# Side-chain preferences at a minibinder interface with a Rap1a immunity protein domain

The starting design is a helical minibinder of 93 residues that lays its first two helices against a largely helical surface of its target, a Rap1a immunity protein domain-containing protein.

Target sequence: MHKILFLLTIILLSQPVAIRAQESPQVLGYGVKGCDHYNHSYNGWQEGQGDHIAEYIHYRDWLTGLVTGLSLATGTDVLKGVDVKGAMRRIQLYCDEHPTDDFFTASMDLIRLLSNLK

Starting design: MTAEERLARNRRVYRRIDRRLLRLERKVRDPRDVRIVLQAIGALADYFEKASAYVAANADDDDDGVVQDMLDDMIDYFDDVFASPDLRRIARL

On binder helix 1, R15, D18 and E25 form salt bridges with target E47, R89 and R90, respectively, and L22 rests on target L93. Helix 2 begins against target L113 and L117, sets L38 against target V82 and R90, and continues to the acidic D46 and E49. Both pair with target K85, and E49 also reaches target R60.

All structures and binding effects described here come from computation rather than measurement. Each variant is made from, and compared with, the best design so far, called the template.

## The centre of the interface, around target R89 and R90

Assuming the binder acquires L38R, the complex is predicted to be far less stable. The leucine on helix 2 lies against target V82 and R90, whereas the variant cannot be placed reliably. A long, positive side chain may be unwelcome so near the target's arginine.

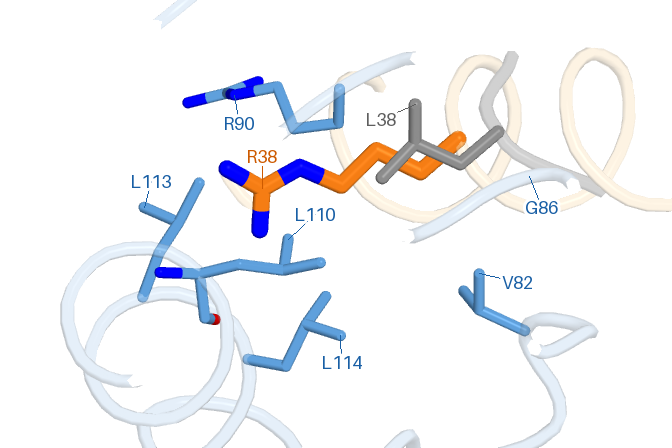
L38R overlaid on the template's pose, with the old side chain gray, the new one orange, and target V82, R90, L110 and their neighbours blue. Each close-up shows one of several predicted models, with close polar atoms joined by dashes; some don't hold up in repeat predictions, and the text doesn't count them.

The D18W variant's modelled affinity is far lower than the template's. The mutation removes the helix 1 carboxylate that pairs with target R89, and no dependable binding arrangement emerges. Both the lost charge and the bulk of the indole could contribute.

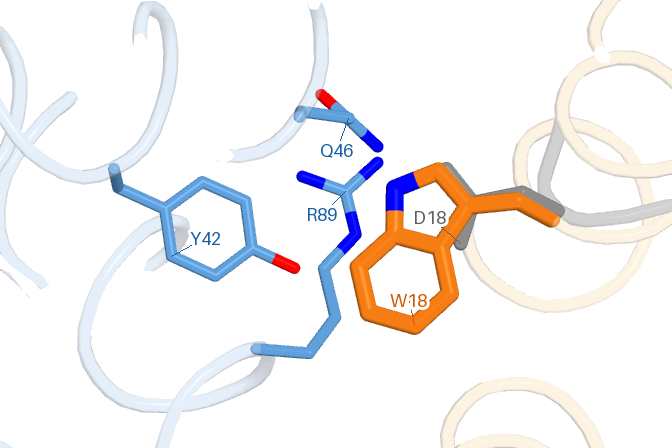
D18W overlaid on the template's pose, near target Y42, Q46 and R89.

According to the prediction, D18E, E25R and G42L together make the binder much worse at holding the target. In the template, the two acids pair with target R89 and R90, while G42 grazes target D83, K85 and G86. The variant's placement is uncertain, so charge repulsion at binder position 25 and crowding at 42 are only possible explanations.

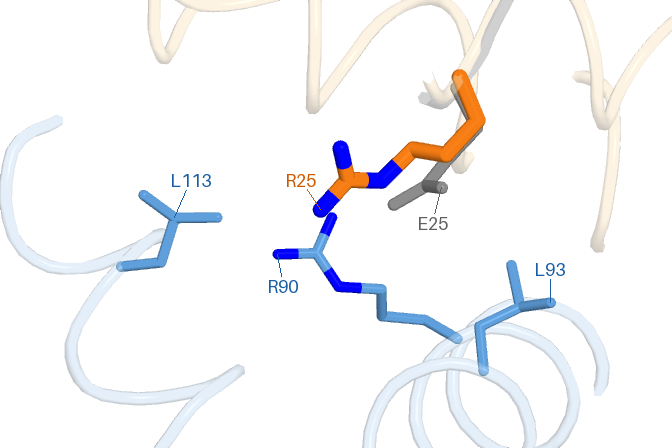
E25R overlaid on the template's pose, near target R90, L93 and L113.

## The start of helix 1 and the patch around target W45 and Q46

With R6E, the complex is expected to be far more stable. Neither side chain at this early helix 1 position keeps contact with the target, so local contacts do not explain the gain. Elsewhere, binder Y14 now touches and hydrogen-bonds to target Q46, and binder F48 meets target W45. Reversing a charge on this arginine-rich helix may act indirectly. R6E is carried forward.

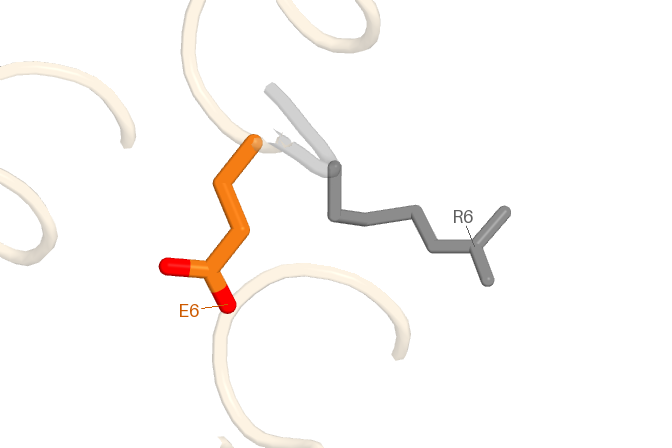
R6E, with no target residue close enough to be drawn.

The computed affinity of the F48Y variant is far higher than the template's. The ring on helix 2 still lies against target W45 and Q46, and its new hydroxyl hydrogen-bonds to the Q46 backbone. Binder D18 also gains a hydrogen bond to target Q46. Tyrosine plausibly adds a polar anchor without giving up aromatic contact, and F48Y joins the template.

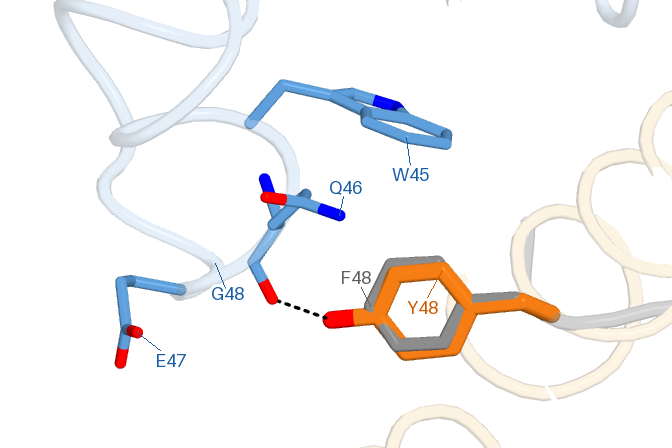
F48Y beside target W45, Q46, E47 and G48.

Combining R11P, R15E and D46E is predicted to loosen the binder's hold greatly. In the template, R11 hydrogen-bonds to the backbone of target E47, R15 pairs with that residue's carboxylate, and D46 pairs with target K85. The variant has no trustworthy pose. Proline could disrupt helix 1 and E15 could repel target E47, but their effects cannot be separated.

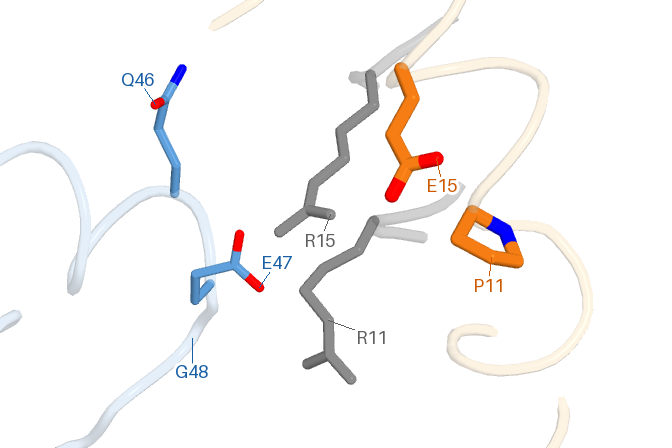
R11P and R15E overlaid on the template's pose, near target Q46, E47 and G48.

If the binder takes on G42A, Y48L and M70L, the modelled complex becomes far less stable. Binder L48 still touches target Q46 but loses the tyrosine's hydrogen bond and its contact with target W45. A42 presses more closely on target D83 and K85 than glycine does, while position 70, on helix 3, stays out of the interface. Losing the tyrosine is a likely cause, though not an isolated one.

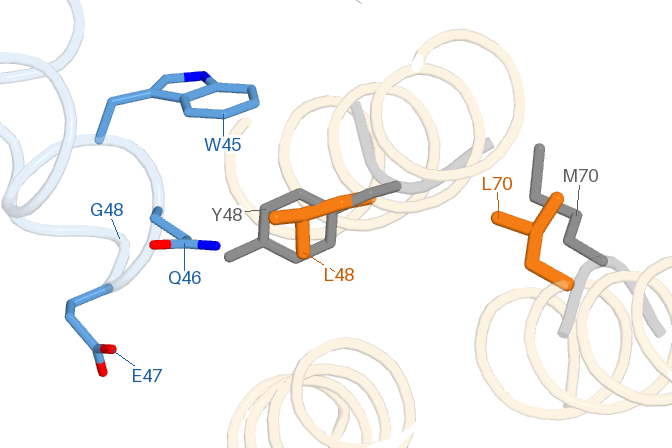
Y48L and M70L, shown with target W45, Q46, E47 and G48.

For the variant carrying R11Q, Y48R and E49Q, predicted affinity is far lower. Q11 lets go of target E47, R48 retains only contact with target Q46, and Q49 lacks the salt bridges to target R60 and K85. The binder shifts, and R15 also loses its pairing with target E47. Removing several anchors at once probably unsettles this whole patch.

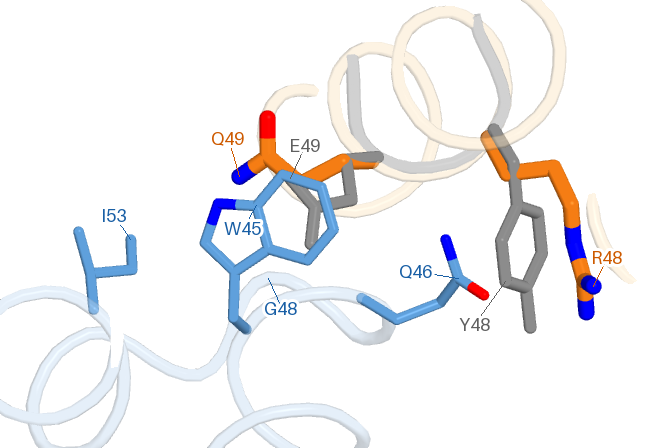
E49Q and Y48R near target W45, Q46, G48 and I53, with the template overlaid on the new pose.

## The surface from target R89 and L93 to L117

In the prediction, L22M leaves the binder about as good at holding the target as before. Methionine covers target R89 and L93 as leucine does, suggesting that either hydrophobic chain suits this helix 1 site. Binder D18 loses its hydrogen bond to target Q46, and the template is unchanged.

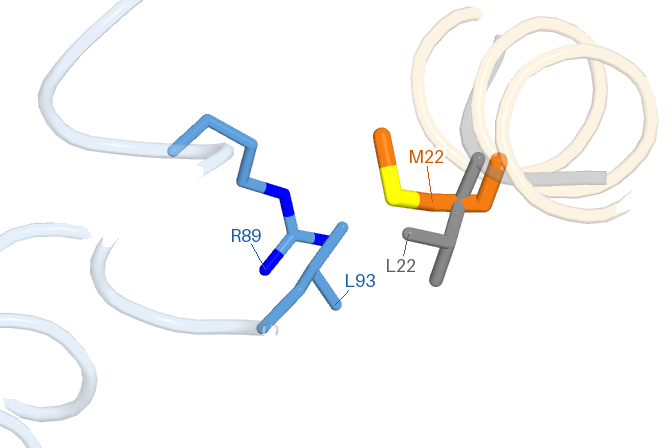
L22M beside target R89 and L93.

Should the binder acquire L22G, P31I and Q39E, a far less stable complex is expected. G22 gives up target R89 and L93, and E39 loses glutamine's hydrogen bond to the backbone of target G81. At the start of helix 2, I31 reaches target K80, L114, L117 and K118. Its new contacts evidently do not rescue the combination, in which glycine may also weaken helix 1.

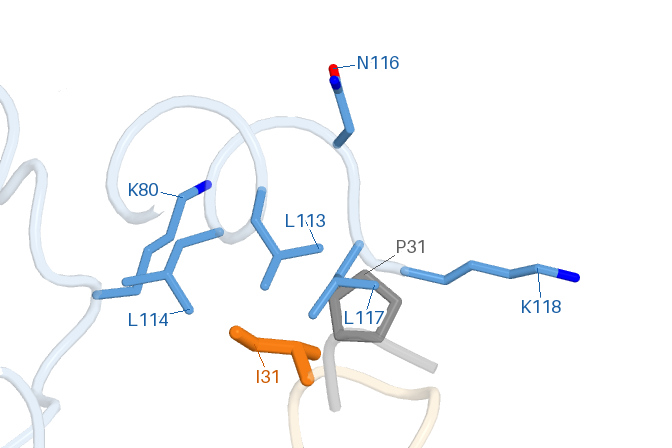
P31I among target K80, L113, L114, N116, L117 and K118.

The variant combining L22M, I41Q and A51I has a higher computed affinity than the template. M22 keeps contact with target R89 and L93, Q41 on helix 2 keeps target R89, and position 51 has no lasting target contact before or after. Binder R26 now meets target L93 and V34 meets target R90, although E25 loses its salt bridge and R11 and D18 lose hydrogen bonds. These exchanges do not clearly explain the gain. Since L22M alone is neutral, I41Q, A51I or the combination presumably matters. All three mutations are carried forward.

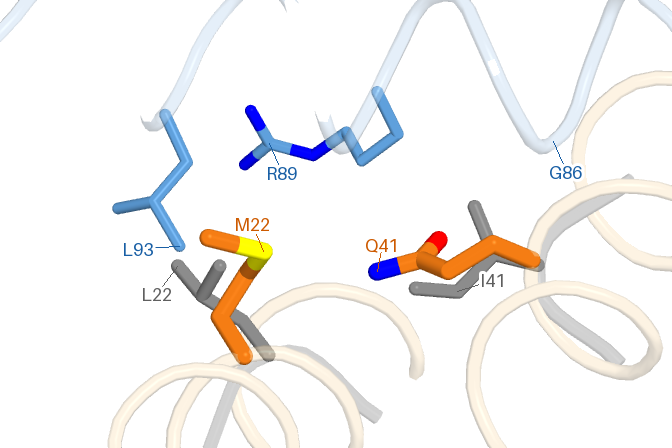
L22M and I41Q beside target G86, R89 and L93.

## The polar edge at target E47, R60 and K85

R15S is predicted to make the binder neither appreciably better nor worse at holding the target. In this template, R15 only brushes target Q46 and E47, so a serine that falls short of them probably forfeits little. The template keeps arginine.

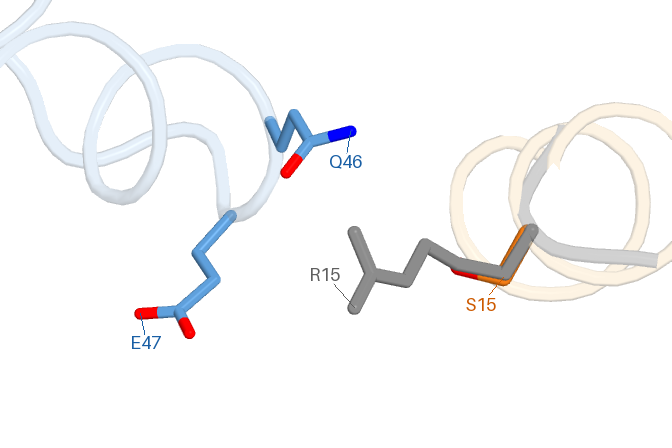
R15S near target Q46 and E47.

Assuming R11Y, Y14F and E49Q are introduced together, the modelled complex is far less stable. In the template, R11 touches target E47, Y14 hydrogen-bonds to target Q46, and E49 pairs with target R60 and K85. No reliable pose is found for the variant. The missing hydroxyl and negative charge are both plausible causes.

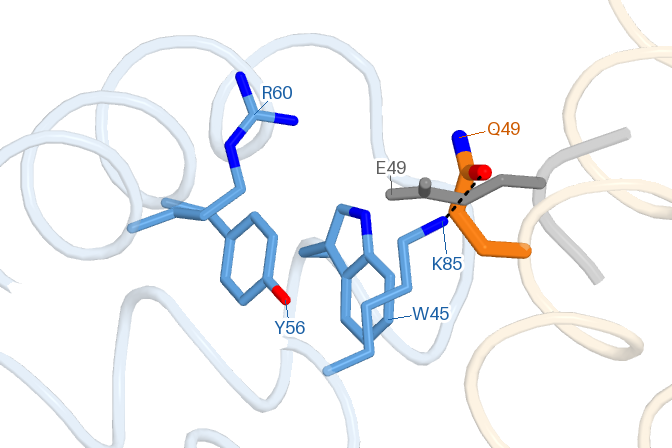
E49Q with target W45, Y56, R60 and K85.

The E49L variant's predicted affinity is lower than the template's. Leucine on helix 2 touches target W45 and K85, but cannot reproduce glutamate's hydrogen bond to W45 or its salt bridges to target R60 and K85. This single mutation suggests that nonpolar contact is an incomplete substitute for a carboxylate here.

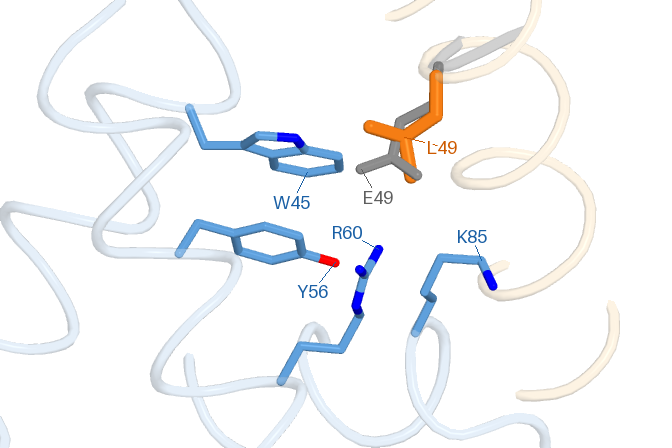
E49L with target W45, Y56, R60 and K85.

## Along the binding faces of helices 1 and 2

According to the calculation, E25L scarcely changes the binder's hold on the target. Leucine lies against target R90 and L93 just as glutamate does. Because E25 no longer forms a salt bridge in this template, its charge may be dispensable. The mutation is not retained.

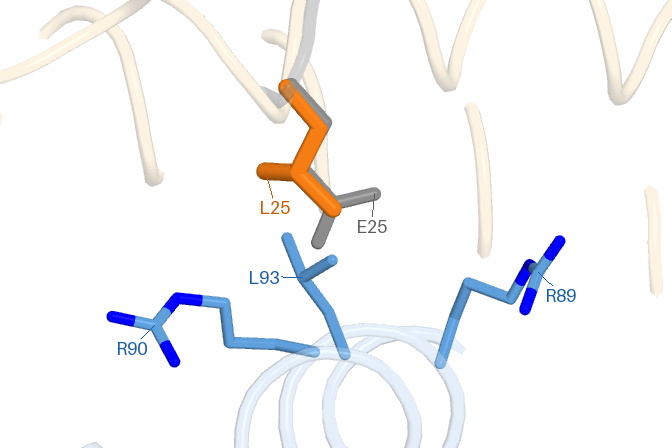
E25L beside target R89, R90 and L93.

With Y14L, the complex is predicted to be much less stable. Tyrosine on helix 1 both touches and hydrogen-bonds to target Q46, whereas leucine makes no persistent contact. Binder M22, R26 and V34 also lose contacts with target R89, L93 and R90, respectively. New polar interactions elsewhere apparently fail to compensate, suggesting that the tyrosine helps to seat the binder.

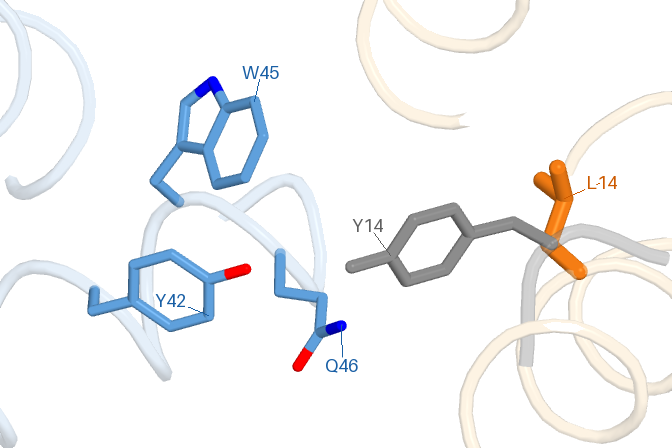
Y14L near target Y42, W45 and Q46.

The modelled affinity of the E49D variant is about the same as the template's. Although shorter, aspartate preserves the hydrogen bond to target W45 and the salt bridges to target R60 and K85. Set beside E49L, this implies that the carboxylate matters more than chain length. The template keeps glutamate.

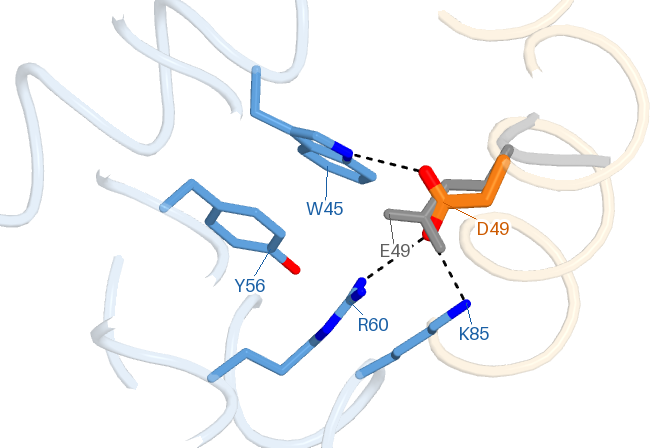
E49D with target W45, Y56, R60 and K85.

By the prediction, L38D leaves the binder's grip essentially unchanged. Aspartate stays against target V82 and R90 but loses target L110, while binder E25 regains its salt bridge to target R90. Position 38 therefore need not be hydrophobic. The nearby positive charge may accommodate an acid while opposing arginine, although L38R is assessed on an earlier template. Leucine is kept.

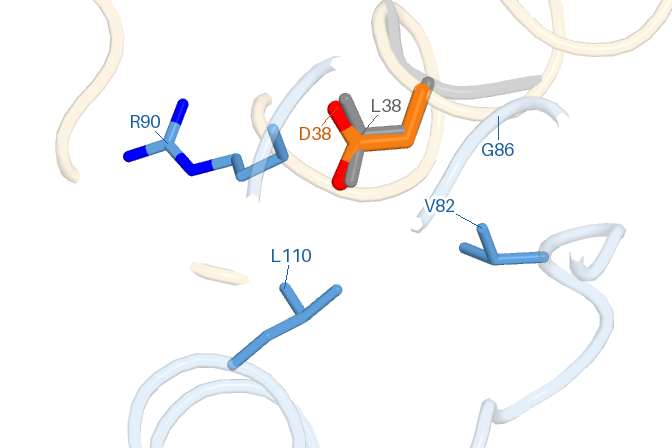
L38D among target V82, G86, R90 and L110.

If the binder acquires D18V, the complex is expected to be less stable. Valine cannot form the salt bridge to target R89 and only skims target Q46. Further along helix 1, M22 loses contact with target L93 and E25 with target R90. Together with D18W, this points to a role for the acid in holding that helix against the target.

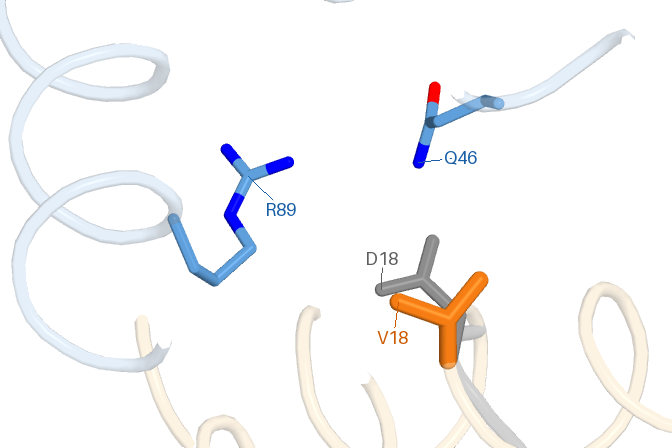
D18V near target Q46 and R89.

## The interface as a whole

The best design of the series carries R6E, L22M, I41Q, F48Y and A51I. Its interface is modelled with confidence, and it is predicted to bind far better than the starting design.

Final design: MTAEEELARNRRVYRRIDRRLMRLERKVRDPRDVRIVLQAQGALADYYEKISAYVAANADDDDDGVVQDMLDDMIDYFDDVFASPDLRRIARL

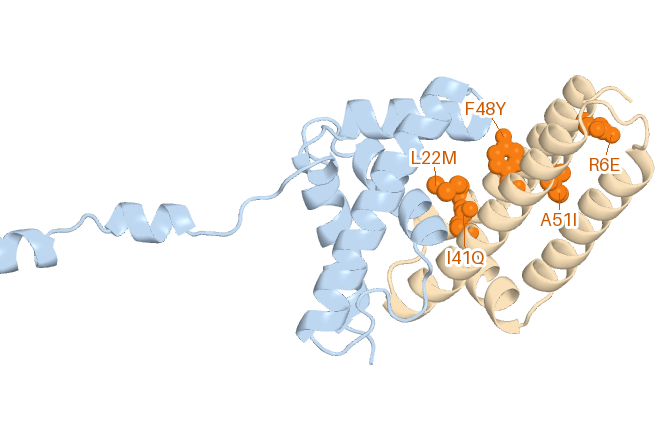
The final complex, with the target pale blue, the binder pale orange, and side chains that differ from the start as orange spheres.

The predictions favor a binder that combines tyrosine anchors with well-placed acids. Tyrosines at binder positions 14 and 48 offer both a ring and a hydrogen bond to the patch around target W45 and Q46. Aspartate is preferred at position 18, facing target R89, and either glutamate or aspartate at 49, facing target R60 and K85. Leucine or methionine serves at 22, against target R89 and L93. Away from the contact surface, glutamate is favored over arginine at 6.

There is more latitude at binder positions 15, 25 and 38, which accept serine, leucine and aspartate, respectively. The predictions argue against arginine at 38, leucine at 14, and hydrophobic replacements for the acids at 18 and 49. Proline or glycine within helix 1 and non-aromatic residues at 48 also appear unfavorable, although that evidence comes only from variants with several mutations.